# Editing a nanobody against a Tol system periplasmic protein

The starting design was a 112-residue nanobody aimed at a bacterial periplasmic protein of the Tol biopolymer transport system. Every structure and outcome here was computed, and none was measured.

Target sequence: MPRPLLILLASLALAGCNGRSERAGGGLLAASQQAPALSGSGEWLAVVSDRGGRLTVQLRRLSDGSLVSLPQLSRHQPHSSPSLSWNGRYLAAITQRGRRRLAVVTDRLNGRIHPLPLPGGRDPVQLSLAPDAQQIALQVTDQGRWRVELLDLSDLLEPDRPPGQSLSTPVLPSEP

Starting nanobody: EVQLVESGGGLVQAGGSLRLSCVASGIIYSLYDMAWYRQPPGNERDWVATISGSNTYYADSVKGRFTVSRDNAKNTLYLQMNSLEPEDTATYYCWDQDEFIWGQGTLVTVSS

This is the structural model for those sequences.
Amino acid sequence: MPRPLLILLASLALAGCNGRSERAGGGLLAASQQAPALSGSGEWLAVVSDRGGRLTVQLRRLSDGSLVSLPQLSRHQPHSSPSLSWNGRYLAAITQRGRRRLAVVTDRLNGRIHPLPLPGGRDPVQLSLAPDAQQIALQVTDQGRWRVELLDLSDLLEPDRPPGQSLSTPVLPSEP
Amino acid sequence: EVQLVESGGGLVQAGGSLRLSCVASGIIYSLYDMAWYRQPPGNERDWVATISGSNTYYADSVKGRFTVSRDNAKNTLYLQMNSLEPEDTATYYCWDQDEFIWGQGTLVTVSS
Repeated sequence: MPRPLLILLASLALAGCNGRSERAGGGLLAASQQAPALSGSGEWLAVVSDRGGRLTVQLRRLSDGSLVSLPQLSRHQPHSSPSLSWNGRYLAAITQRGRRRLAVVTDRLNGRIHPLPLPGGRDPVQLSLAPDAQQIALQVTDQGRWRVELLDLSDLLEPDRPPGQSLSTPVLPSEP
Repeated sequence: EVQLVESGGGLVQAGGSLRLSCVASGIIYSLYDMAWYRQPPGNERDWVATISGSNTYYADSVKGRFTVSRDNAKNTLYLQMNSLEPEDTATYYCWDQDEFIWGQGTLVTVSS
């Protein structure tokens, strides 16, 4: 049974315009991205992107996909471990200061910057900012071991969250 | 040791202009990532402008009126302030974003 319309392929018209541009740019447009951090509101996404061999934080508004500048973070230094408060007012990240790493919190409303130095020459490795920005967990190197410390930020930062509901969960036993 | 010294502040009438300078001494990585902050009387330090590589960024309140620039040969950061308003009255500080070092500040007073 011969098929006079050999199709096929009406399908071609759709892929031509969009697929070529995006497919051709996949390897050329792609910068490696890692360490995603989403604001609690869902409006903001921070990622660490490789730009010319240096890993830096990029911040994107998800409603329109635009990149937003972070003037308070040095683009001369690498960044890691971004974290966002609920509405994205605060962005925490680890940056470098000389040969050492330093956790910083930026206030995107007024441009203020809050370095969080650690006593005893300890370096932050990862961080997690609470959604209300009133505390931050830091994974630190301490005498060859990794530890997690909680820092109270309530004297530095205004809260950044809507009210939420409490969760009731069983308390698990601590491990020795 | 790196030191930052601001100058060029003073009294100016509204609508006027000033140029602030920040001279860096000692070994700094570069003037690549530098910023201006200002502290109005009785308030905290607020961000004004950043220069990072060839890019410049400004707070909304100064955009279009202020221009940040640098002269690497002189190790100097500049802030050109035009169309000054009484709300621009503050002590202006330069900030090294790589070394986390403040200058000592220069006072700008804008009279109405």

Residues are numbered sequentially along each chain, without an antibody numbering scheme.

The nanobody's CDRs, its variable loops, gathered around the target loop running from Ser69 to Gln77. From CDR3, Phe100 lay against neighbouring target strands. The framework joined in too, with Glu44 and Asp46 forming salt bridges to the target's Arg112.

## 1. Tyr32 to His

The first mutant changed Tyr32 to His in CDR1, and predicted binding went up. Both rings only grazed the target's His76, and the binder's Asp33 lost a hydrogen bond to the target's Ser74, so the contacts did not explain the gain. This became the best design so far.

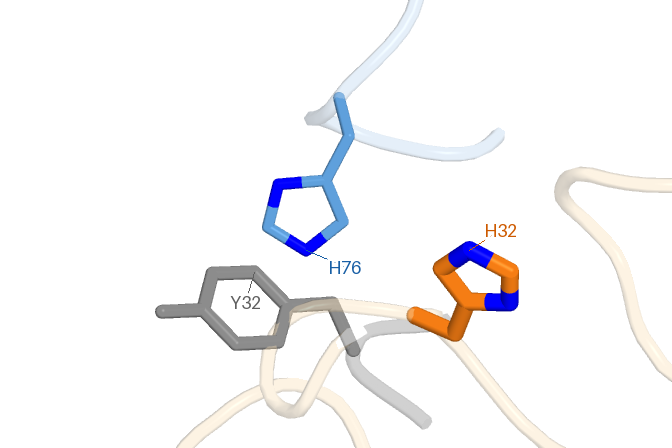
Tyr32 to His beside the target's His76, with the old side chain gray, the new one orange and target residues blue. Here and below, any dashes link polar atoms that lie close in one sampled model; a bond that most other predictions lack is treated as absent in the text.

## 2. Ser52 to Ala

The predicted effect of Ser52 to Ala, in CDR2, was weaker binding. Serine had hydrogen-bonded to the target's Arg75, whereas alanine, lacking a hydroxyl, could only rest against it. The binder's Asp98 gained a backbone hydrogen bond to the target's Gln77, but Asp33 stopped packing on the target's Ser74. The hydroxyl seemed worth having, and Ser52 stayed.

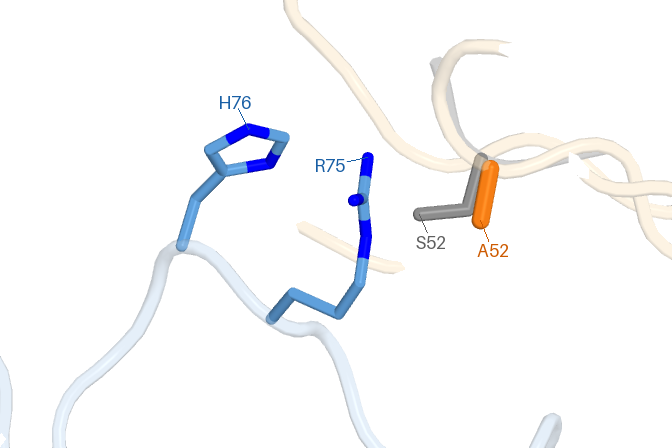
Ser52 to Ala near the target's Arg75 and His76.

## 3. Asp33 to Ser

Carrying Asp33 to Ser in CDR1, the binder was predicted to be badly impaired, with no dependable bound pose. The aspartate had packed on the target's Ser74 and hydrogen-bonded to its His76 and the backbone of its Arg75. Serine, shorter and uncharged, probably could not maintain that network. The edit was dropped.

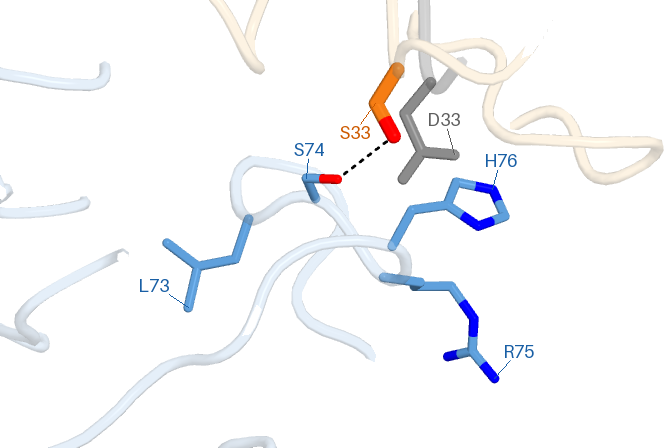
Asp33 to Ser beside the target's Leu73 through His76.

## 4. Ser52 to Leu and Tyr57 to Arg

With Ser52 to Leu and Tyr57 to Arg applied in CDR2, predicted binding weakened sharply, and the complex could not be modelled reliably. Leucine removed the hydroxyl that had bonded to the target's Arg75. Arginine replaced a ring packed on the target's Ser69 and Pro71, adding positive charge near an already basic loop. Either could have been responsible, and neither was kept.

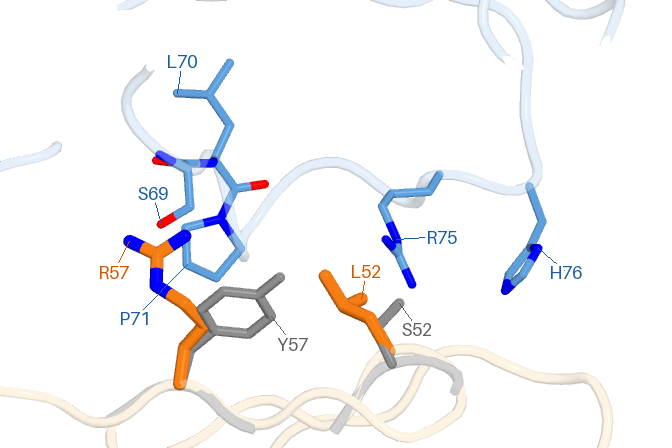
Ser52 to Leu and Tyr57 to Arg, overlaid on the earlier pose near the target's Ser69, Pro71 and Arg75.

## 5. Tyr57 to His and Gln97 to Trp

Once Tyr57 to His and Gln97 to Trp were made, the modelled interaction was severely undermined, leaving the binder's placement uncertain. In CDR3, Gln97 had hydrogen-bonded to the backbone of the target's Pro71 and packed on its Gln72. Tryptophan may have been too bulky there, or histidine a poor substitute for Tyr57 against that same proline. The pair was discarded.

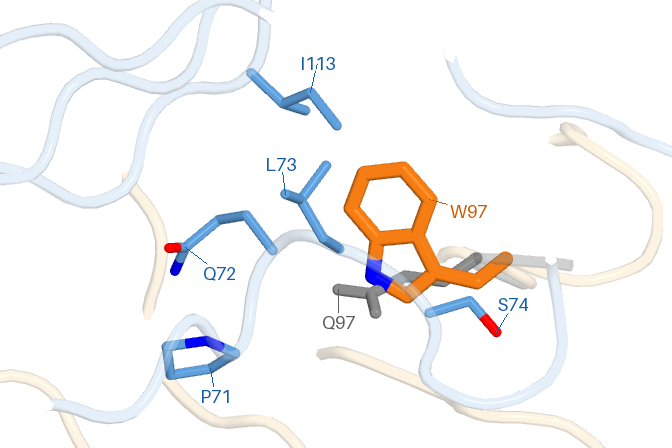
Gln97 to Trp, overlaid on the earlier pose beside the target's Pro71, Gln72 and Ile113.

## 6. Leu31 to Phe and Ser52 to Ala

With Leu31 to Phe and Ser52 to Ala included, the binder was expected to underperform the best design so far. In CDR1, Phe31 kept the backbone hydrogen bond to the target's His76 and added packing against it. The binder's Asp33 gained a salt bridge to the target's Arg75 but lost its packing on Ser74. Ala52 again gave up the hydrogen bond to Arg75. Since it had hurt on its own, it was the likelier culprit, but both edits were left behind.

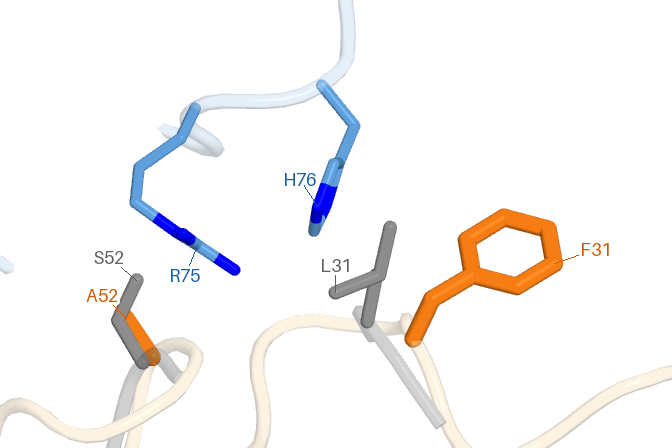
Leu31 to Phe and Ser52 to Ala near the target's Arg75 and His76.

## 7. Asp33 to Tyr and Asp98 to Ile

This mutant combined Asp33 to Tyr with Asp98 to Ile, and predicted binding fell steeply, without a credible pose. In CDR3, Asp98 had hydrogen-bonded to the target's Ser74 and packed on its His76, the same stretch that Asp33 held. Losing both carboxylates plausibly left that polar stretch short of partners. Both aspartates stayed.

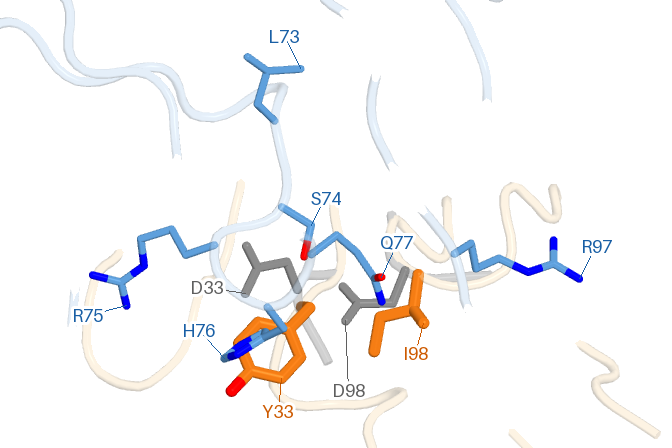
Asp33 to Tyr and Asp98 to Ile, overlaid on the earlier pose around the target's Ser74 through Gln77.

## 8. Asp33 to His and Gln97 to His

The expected effect of Asp33 to His with Gln97 to His was much weaker binding, and no trustworthy complex emerged. Histidine can form hydrogen bonds, but its ring may not have reproduced the geometry of Asp33 at the target's Ser74 through His76, or of Gln97 at the target's Pro71. The effects could not be separated, and neither edit was retained.

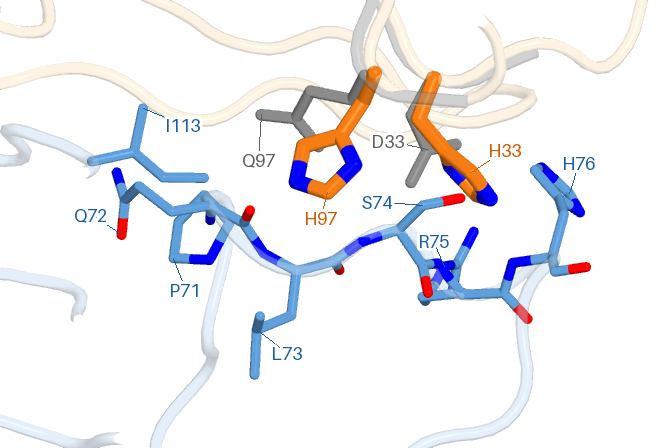
Asp33 to His and Gln97 to His, overlaid on the earlier pose along the target's Pro71 through His76.

## 9. Ser52 to Trp

Carrying Ser52 to Trp, the binder was predicted to be far worse, with its docking unresolved. Like alanine, tryptophan removed the hydroxyl that had bonded to the target's Arg75. The larger penalty suggested that its bulk also crowded the loop. Serine remained.

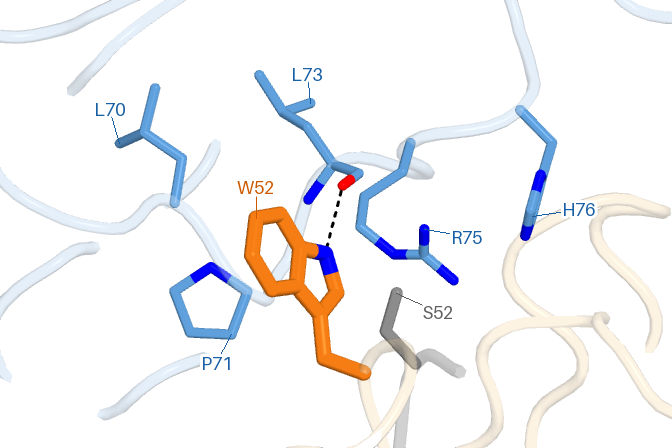
Ser52 to Trp near the target's Pro71, Leu73 and Arg75.

## 10. Tyr29 to Phe and Glu99 to Ser

When Tyr29 to Phe and Glu99 to Ser were applied, predicted binding strengthened greatly. In CDR1, Tyr29 had by now no lasting contact with the target, and neither did Phe29. In CDR3, Ser99 kept glutamate's backbone hydrogen bond to the target's Arg97.

The new contacts lay elsewhere: the binder's Asp33 regained its hydrogen bond to the target's Ser74, and framework Arg45 regained a backbone hydrogen bond to the target's Arg112. The edits may have helped the binder settle, though neither could be credited individually. Both were carried forward in the new best design so far.

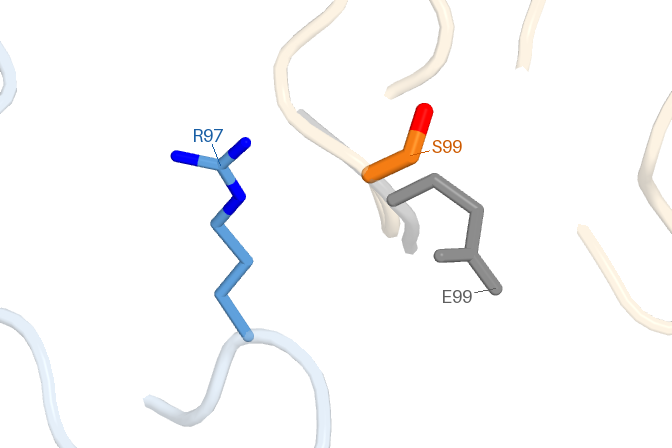
Glu99 to Ser beside the target's Arg97.

## 11. His32 to Ala and Asp33 to Gln

Once His32 to Ala and Asp33 to Gln were made, the predicted interaction deteriorated drastically, and no convincing pose remained. His32 had only brushed the target's His76. Asp33 had hydrogen-bonded along the target's Ser74 through His76 and formed a salt bridge with Arg75, which neutral glutamine cannot do. That made position 33 the stronger suspect, and both edits were set aside.

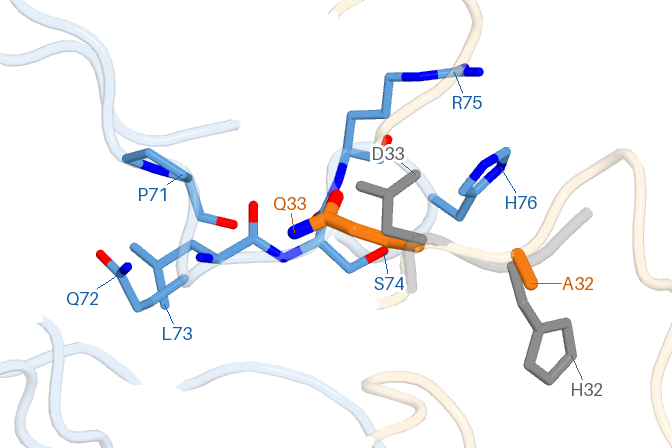
His32 to Ala and Asp33 to Gln, overlaid on the earlier pose near the target's Ser74, Arg75 and His76.

## 12. Trp95 to Glu

With Trp95 to Glu in CDR3, the binder was expected to fall far behind the best design so far, and it could not be placed with confidence. Tryptophan had packed on the target's Ile113. Glutamate probably cost that hydrophobic contact while putting a charge against a nonpolar strand residue. Trp95 stayed.

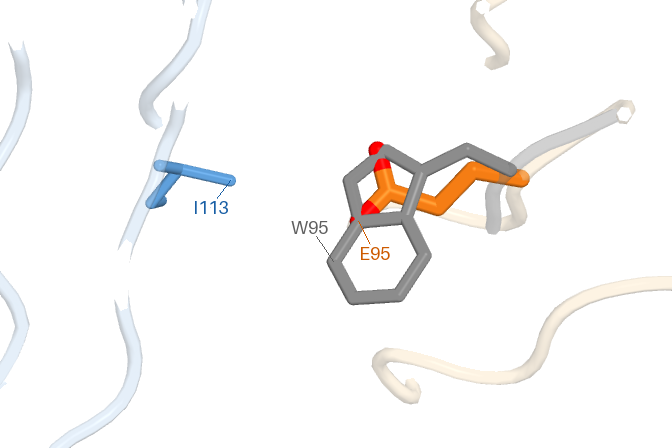
Trp95 to Glu beside the target's Ile113.

## 13. Gly53 to Ile

Changing Gly53 to Ile in CDR2 sent predicted binding downward. Glycine had scarcely reached the target's Arg75, while isoleucine packed on its His76. However, the binder's Asp33 lost its hydrogen bonds to the target's Ser74 and Arg75 backbone. The branched side chain apparently disturbed more valuable contacts than it added, and it was not adopted.

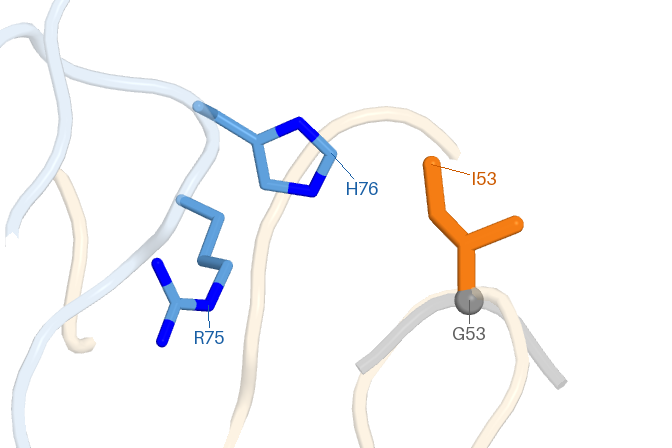
Gly53 to Ile near the target's Arg75 and His76.

## 14. Gly53 to Asp and Ile101 to Gly

Gly53 to Asp with Ile101 to Gly left predicted binding about where it had been. Asp53 added a hydrogen bond to the target's His76, while in CDR3, Gly101 gave up isoleucine's faint contact with the target's Arg97. The edits may each have mattered little, or they may have cancelled out. The best design so far stood.

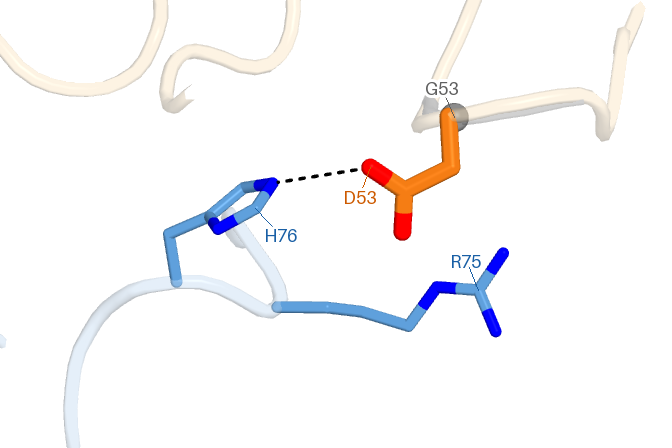
Gly53 to Asp near the target's Arg75 and His76.

## 15. Tyr57 to Phe

Carrying Tyr57 to Phe, the binder was essentially unchanged in predicted binding. Phenylalanine packed on the target's Ser69 and Pro71 as tyrosine had, and the binder's Asp33 picked up packing on the target's His76. The hydroxyl therefore seemed dispensable, but with no clear gain, Tyr57 stayed.

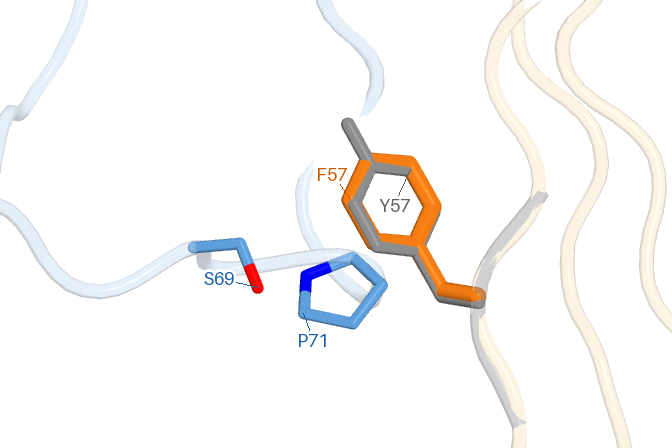
Tyr57 to Phe beside the target's Ser69 and Pro71.

## What this target wants

The best design overall was mutant 10, carrying Tyr29 to Phe, Tyr32 to His and Glu99 to Ser. It had a confidently modelled interface and far better predicted binding than the start.

Final nanobody: EVQLVESGGGLVQAGGSLRLSCVASGIIFSLHDMAWYRQPPGNERDWVATISGSNTYYADSVKGRFTVSRDNAKNTLYLQMNSLEPEDTATYYCWDQDSFIWGQGTLVTVSS

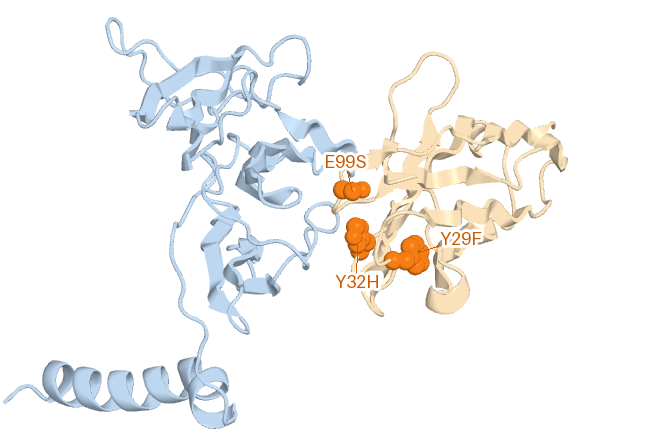
The final complex, with the target pale blue, the binder pale orange and side chains that differ from the start as orange spheres.

The predictions favored compact polar partners for the target's Ser74 through Gln77: aspartate at binder position 33 and serine at 52. The binder's Asp98 also bonded to this loop, and Gln97 to the target's Pro71 backbone, though both were changed only alongside other edits.

For nonpolar contacts, the predictions favored tryptophan at binder position 95 and either tyrosine or phenylalanine at 57. The binder's Phe100 packed on the target's Thr95, Arg97, Leu102, Val104 and Pro115, while framework Trp47 covered the target's Pro71, and Glu44 and Asp46 paired with its Arg112. These four binder residues were never varied.

The predictions argued against replacing the binder's Asp33 or Ser52, swapping Trp95 for an acid, or putting a branched hydrophobic side chain at 53. The gains came from keeping those anchors and editing positions whose side chains made little direct contact.